Mutating a nanobody against a cysteine-rich secretory protein

The target is a cysteine-rich secretory protein family protein from Chitinophagaceae.

Target sequence: MKVAFPVTFFLLFCMSSEAAFSMDHSNPGPGPTIGLNKTVIIVNDVRKKGCKCGDTYYYAAPPLIWNEQLEKAAFEHSNDMYRRNYFSHVSPEGFKAGDRIEKAGYHWMMYGENIGMGYKNEKEMVEGWLKSPGHCKNIMNKGYKEMAVAKVGSYWTQTFGAR

Starting nanobody, numbered sequentially rather than by an antibody scheme: QVQLVESGGGLVQAGGSLRLSCAASGSTSGIDQMGWYRQAPGKQRELVAAIRNSGITEYGDFVKGRFTISRGNAKNTVYLQMNSLSVEDTAVYYCAAKHKLSDDSGTAYWGQGTQVTVSS

The predicted pose of the binder on its target:
Amino acid sequence: MKVAFPVTFFLLFCMSSEAAFSMDHSNPGPGPTIGLNKTVIIVNDVRKKGCKCGDTYYYAAPPLIWNEQLEKAAFEHSNDMYRRNYFSHVSPEGFKAGDRIEKAGYHWMMYGENIGMGYKNEKEMVEGWLKSPGHCKNIMNKGYKEMAVAKVGSYWTQTFGAR
Amino acid sequence: QVQLVESGGGLVQAGGSLRLSCAASGSTSGIDQMGWYRQAPGKQRELVAAIRNSGITEYGDFVKGRFTISRGNAKNTVYLQMNSLSVEDTAVYYCAAKHKLSDDSGTAYWGQGTQVTVSS
């Protein structure tokens, strides 16, 4: 179907360049990916060790805790990108990650979002984001306390927050 | 570092009015939006009204024209005029100030909240 092919080309170009790169609506696409909460373990291992993001070294950051409201926002964004065939932090209506997180009931003091497309699993997703300075900076931000990840089709969304 | 100080809450009879004020201080130059949220016991915090530097406003659906948000001359103060209050409006009202959002991140500041209690 049209969704996978055209979006794949656009997503790879947009994600890698500007970033330097997935309960339900009434009729969701492919079901949510079960077990993605294990991604917090992978992310926390990186945060514990510290990481160089582009040219800047980020020292160890406190561990993040999985949050279901952030998960809802992540799922809804991945699902929206899948259903409407786009890849962007900004919806066609102009809503940004902060709007989605707020709508999910998470009244943030800080938020961040990483998106990705086409990763095979959680480990590959995190490794890919760490190679992108902007995504890596979000992962290493000491101000965040909570996170979640969701995947719908080939679309991954990671949300971060502090309250 | 932005500090928000709310005032104007209190006890009011149903059908009455209150005017809430919120003053922002500190490093306010990056703030693009100020607004009011409320939280009743056992409920999630919800948007009441927000105003952007551009003057664009947004209201929660429950407001139904009863409340009006406005900005003071100095842009660092916002007001919420609350008319035709009912018992369902009883909540803690929080001022919030948000930086201009980037596509993938943002920062907001919150006040301590001011209690609004509407008696029948």

All structures here, and all judgments of whether binding rises, falls or holds, are computed rather than measured.

The first mutant is K98->F + S105->T, in the nanobody's CDR3 loop. K98 rests against target W108, and the backbone of S105 hydrogen-bonds to target Y111. For this pair, the model expects binding to fall. No reliable bound structure emerges to show which mutation is responsible, and the starting design remains the current lead.

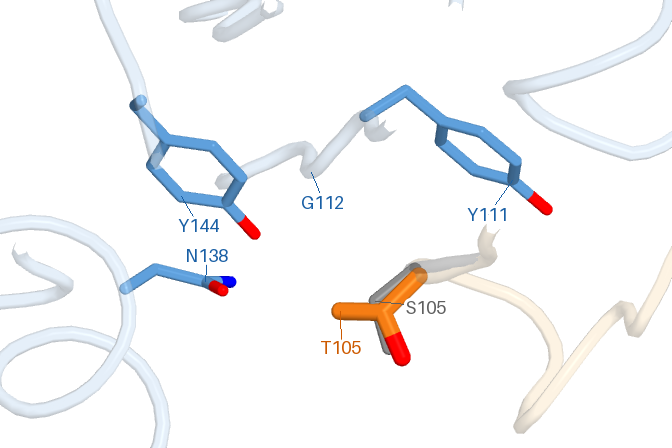
S105->T near target Y111, N138 and Y144, with the old side chain gray, the new one orange and target residues blue. These views use one predicted model apiece and draw its polar contacts as dashes; the text goes by what most predictions agree on, which may be fewer bonds.

L101->F + D104->S also alters CDR3. L101 contacts target K96, W108 and Y111, while D104 lies against target H89, pairs backbones with E113 and hydrogen-bonds to N138. This mutant has lower predicted affinity than the current lead. Its placement is uncertain, but serine may be too short to replace aspartate's contacts.

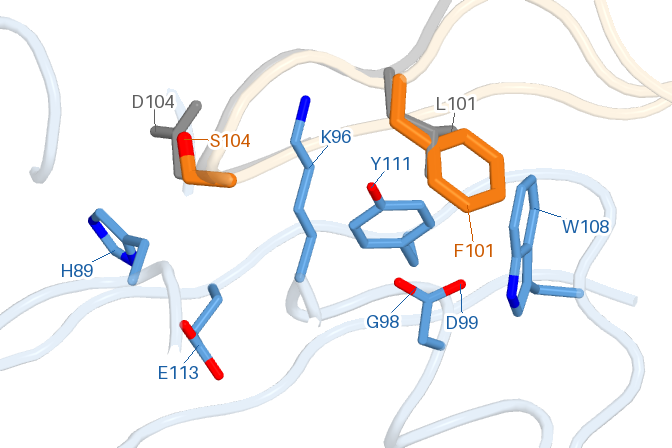
L101->F + D104->S among target H89, K96, W108, Y111 and E113.

In K100->F + S105->V, the CDR3 lysine being replaced has no stable partner, and S105 has its backbone bond to target Y111. Following these mutations, predicted binding is enhanced. F100 settles against target K96, D99 and W108, and V105 keeps the backbone bond, although nanobody L101 loses its contacts. The new aromatic packing plausibly helps, but neither mutation is tested alone. This mutant becomes the current lead.

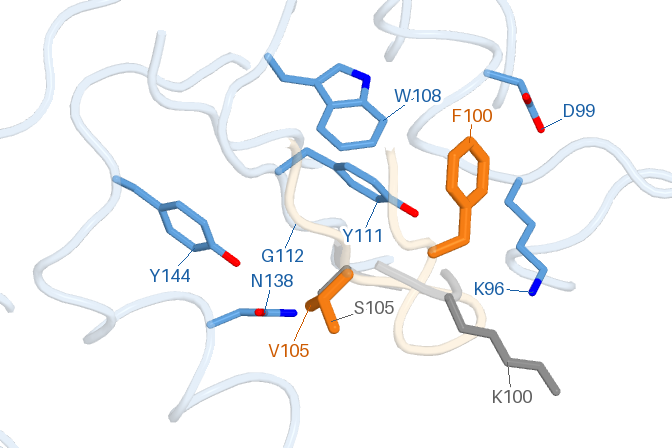
K100->F + S105->V with target K96, D99, W108, Y111 and N138.

Next is K98->G + F100->V. In the current lead, K98 forms a salt bridge with target E102 and leans on W108, while F100 meets target K96, D99 and W108. The model expects binding to fall sharply and finds no dependable complex. Glycine cannot form the salt bridge and valine covers less surface than phenylalanine, so either could be costly.

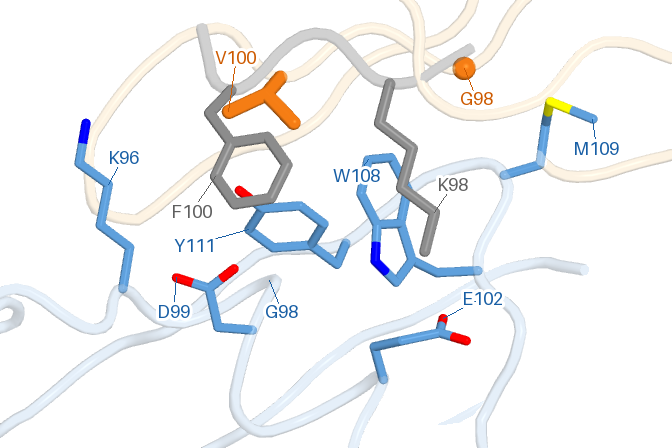
K98->G + F100->V beside target K96, D99, E102 and W108.

R52->T + G106->I changes a CDR2 arginine that forms a salt bridge with target D99 and a CDR3 glycine that pairs backbones with target Y111. Predicted affinity is far lower than the current lead's, with no trustworthy binding geometry. Threonine lacks the positive charge, and a branched side chain may not fit where the backbones approach closely.

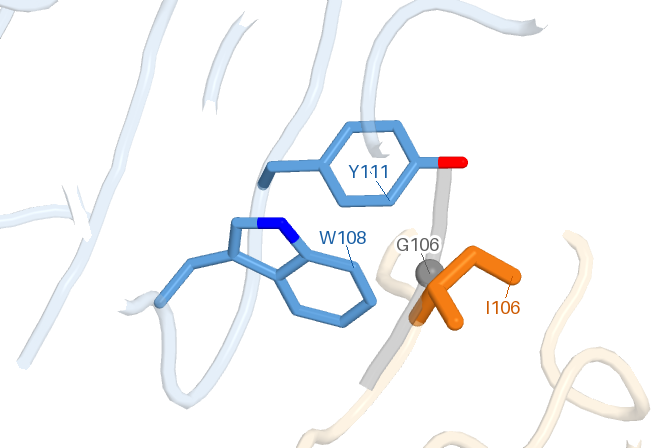
G106->I, overlaid on the current lead's pose, near target W108 and Y111.

Within CDR3, S102->Y + A108->L enlarges two small residues. S102 only grazes target K96 and Y111, whereas A108 sits against target W108 and M109 and bonds to the M109 backbone. Following these mutations, predicted binding is greatly reduced. The new contacts are unresolved, though crowding of that backbone pairing is one possible cause.

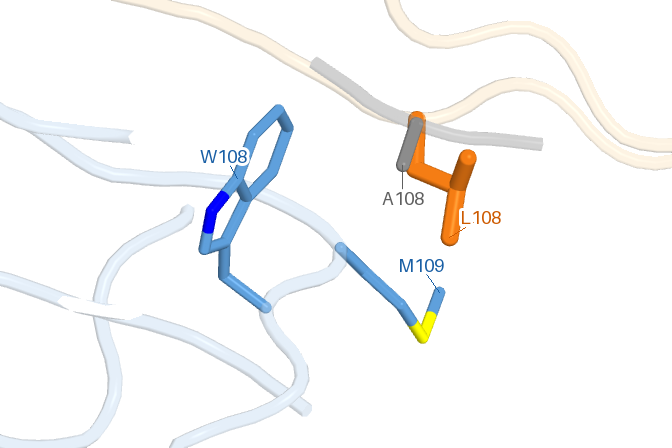
A108->L beside target W108 and M109.

K98->L + D103->S removes two CDR3 charges. K98 pairs with target E102 and touches W108; D103 pairs with target K96 and touches V90. Here the model expects binding to fall steeply, and it cannot place the nanobody with confidence. Leucine could supply nonpolar contact, but neither replacement can form a salt bridge, which likely matters.

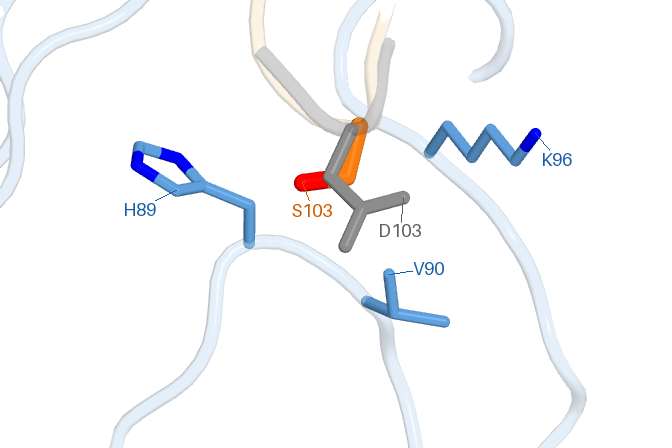
D103->S near target H89, V90 and K96.

V105->T + A108->T puts threonine at two positions whose backbones bond to the target, at Y111 and M109 respectively. This mutant's predicted affinity is far below the current lead's, and its bound arrangement is unclear. Threonine resembles valine in shape but is more polar, and it adds both polarity and bulk relative to alanine, which may suit target W108 and M109 poorly.

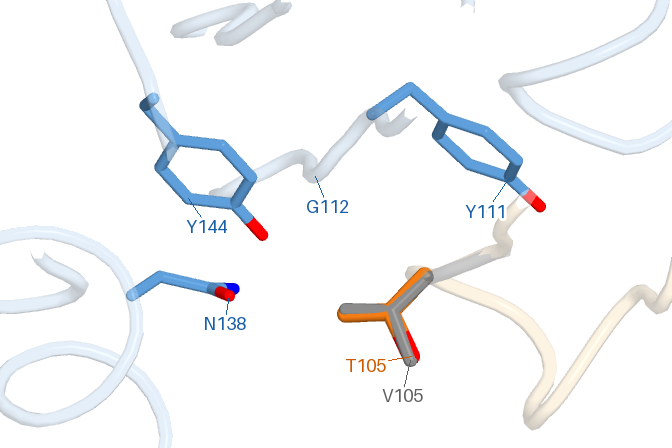
V105->T with target Y111, G112, N138 and Y144.

R52->G + F100->L alters two partners of target D99: R52 offers it a charge, and F100 lies against it, K96 and W108. Following this pair, modelled binding is much weaker, with no convincing complex. The lost salt bridge, the lost flat ring or a more flexible CDR2 could each contribute.

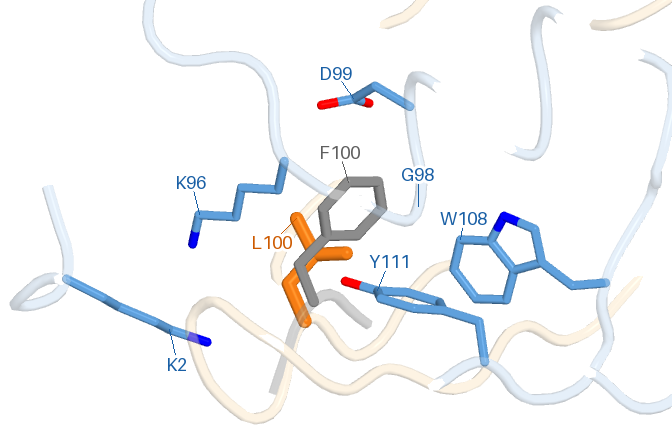
F100->L near target K96, D99, W108 and Y111.

S102->E + T107->E adds two negative charges to CDR3. S102 brushes target K96 and Y111, and T107 brushes target W108, M109 and M110. The model expects binding to hold about level. Both glutamates make the same faint contacts, which suggests that they remain largely in water, where charge costs little. The current lead is kept.

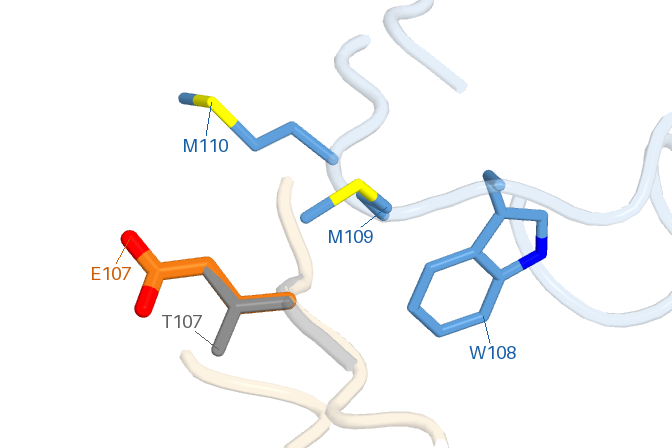
T107->E alongside target W108, M109 and M110.

R52->Y + D104->Y replaces the arginine paired with target D99 and the aspartate engaging target H89, E113 and N138. Computed affinity is far lower than for the current lead, and no reliable structure results. Tyrosine can hydrogen-bond, but its neutral, bulky ring probably mimics neither a salt-bridging arginine nor a compact aspartate.

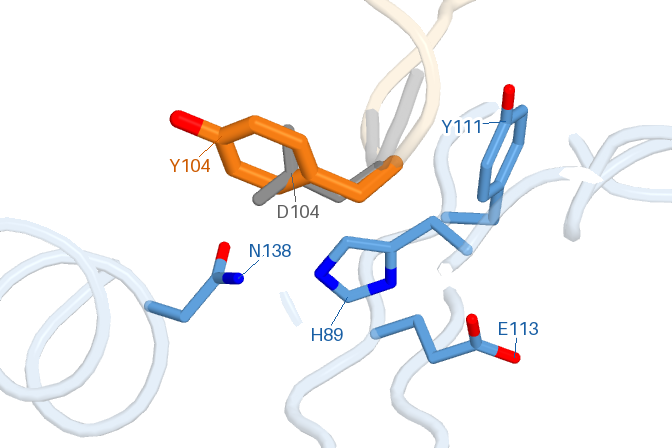
D104->Y among target H89, Y111, E113 and N138.

In F100->L + A108->W, both original residues touch target W108, with F100 also meeting target K96 and D99, and A108 target M109. Following these mutations, predicted binding is strongly reduced, and the contacts cannot be assigned. Both replacements are hydrophobic, so shape seems to matter: leucine gives up a ring, and tryptophan may overfill alanine's space.

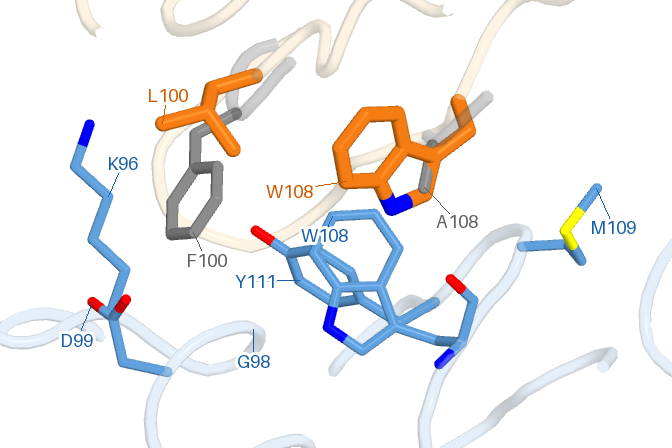
F100->L + A108->W with target K96, D99, W108 and M109.

D104->L + G106->F changes residues that pair backbones with target E113 and Y111, respectively. The model expects a large fall in binding and settles on no clear complex. Leucine's side chain cannot hydrogen-bond to target N138, and a ring in place of glycine may push the backbones apart.

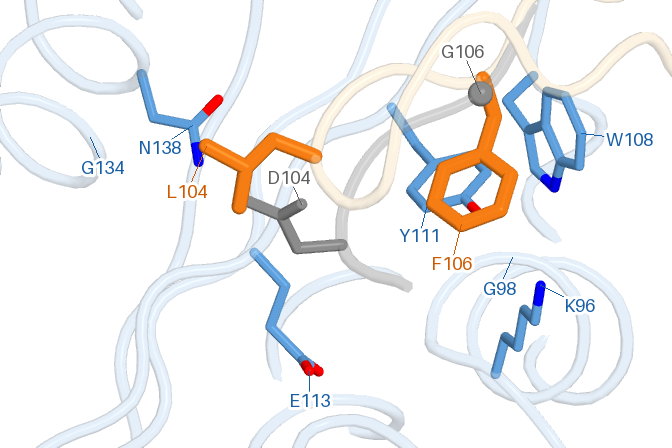
D104->L + G106->F, overlaid on the current lead's pose, near target W108, Y111, E113 and N138.

H99->F + T107->R acts on two loosely engaged CDR3 residues. H99 has no lasting target contact, and T107 skims target W108, M109 and M110. This mutant has far higher predicted affinity and becomes the current lead. R107 now lies against target M110 and F99 grazes target W108, while V105 loses its backbone bond to target Y111. Arginine's long side chain may suit the methionine, and phenylalanine might steady the loop, but these modest contacts do not fully explain so large a gain.

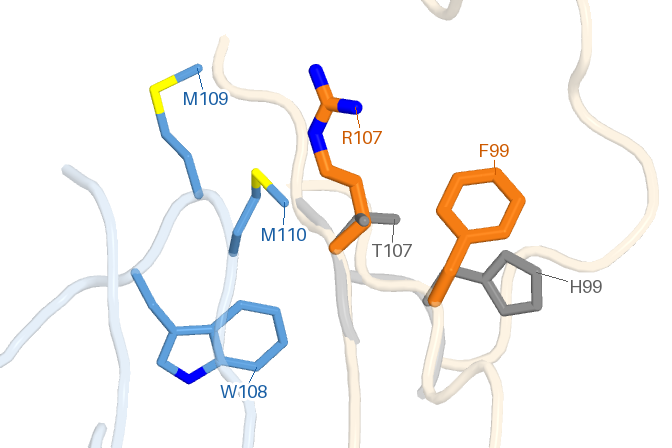
H99->F + T107->R beside target W108, M109 and M110.

F99->L + D103->Y replaces the ring grazing target W108 and the aspartate that touches target V90 and pairs with K96. Following these mutations, predicted binding is greatly reduced. L99 still grazes target W108, and Y103 rests on target H89 and V90, but the salt bridge is gone. Its loss is a likely cause, consistent with the mutant containing D103->S, although position 99 may also contribute.

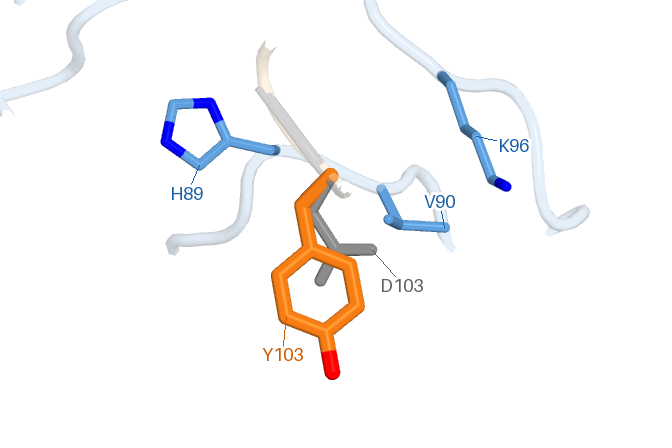
D103->Y near target H89, V90 and K96.

Q33->I + F100->Y combines a CDR1 position lacking a steady partner with the ring that now contacts target K96, G98, D99, W108 and Y111. For this pair, the model expects binding to rise. Y100 packs less widely, keeping target K96, but gains a hydrogen bond to D99, which nanobody I33 also lightly touches. The added hydroxyl may suit that acidic neighbor, though the two effects cannot be separated. Both mutations join the current lead.

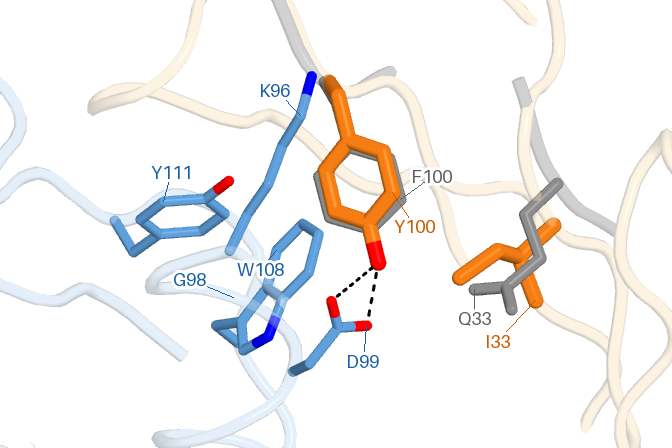
Q33->I + F100->Y with target K96, G98, D99, W108 and Y111.

K98->G + Y100->W changes the lysine contacting target E102 and W108 and the tyrosine contacting target K96 and D99. Predicted affinity is far lower than the current lead's, with no credible bound arrangement. Removing the salt bridge, as in earlier K98 mutants, is a plausible reason, and tryptophan also lacks tyrosine's hydroxyl.

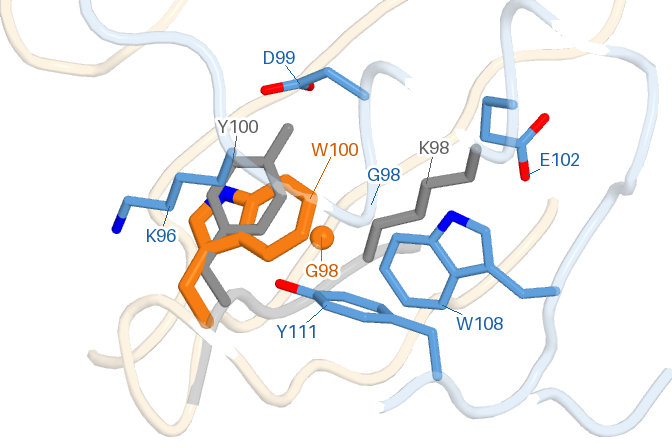
K98->G + Y100->W near target K96, D99, E102 and W108.

The best design overall carries Q33->I + H99->F + K100->Y + S105->V + T107->R and is predicted to bind far better than the start, with a confidently modelled interface.

Its sequence is: QVQLVESGGGLVQAGGSLRLSCAASGSTSGIDIMGWYRQAPGKQRELVAAIRNSGITEYGDFVKGRFTISRGNAKNTVYLQMNSLSVEDTAVYYCAAKFYLSDDVGRAYWGQGTQVTVSS

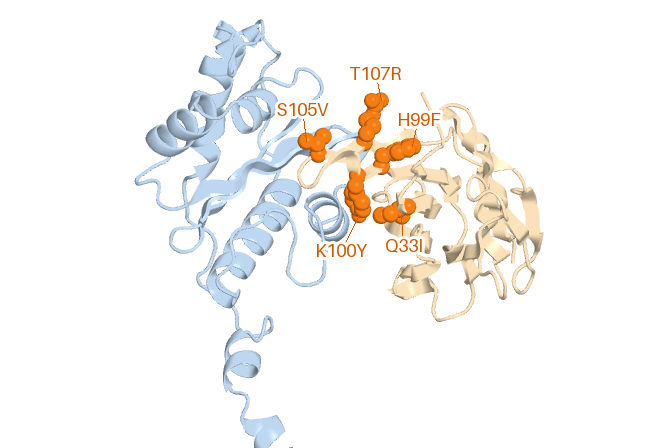
The whole final complex, with the target pale blue, the nanobody pale orange and side chains that differ from the start as orange spheres.

Against this target, the predictions favor a CDR3 that pairs its backbone with target M109, Y111 and E113 through compact residues: A108, G106 and D104, the last also bonding to target N138. Complementary charges surround this stretch, with nanobody R52, K98 and D103 meeting target D99, E102 and K96, respectively. Framework Y37, R45 and W110, never varied here, add contacts around target H107.

The predicted gains come where the starting side chains do little. They favor phenylalanine or tyrosine at nanobody position 100, facing target K96 and D99, with tyrosine preferred when accompanied by I33. They also favor R107 against target M110, together with nanobody F99, and they accommodate V105. Because mutations come in pairs, each single preference is an inference. The changes to avoid, on these predictions, are removing the salt bridges, adding bulk at nanobody positions 104, 106 or 108, and trading the ring at 100 for valine or leucine.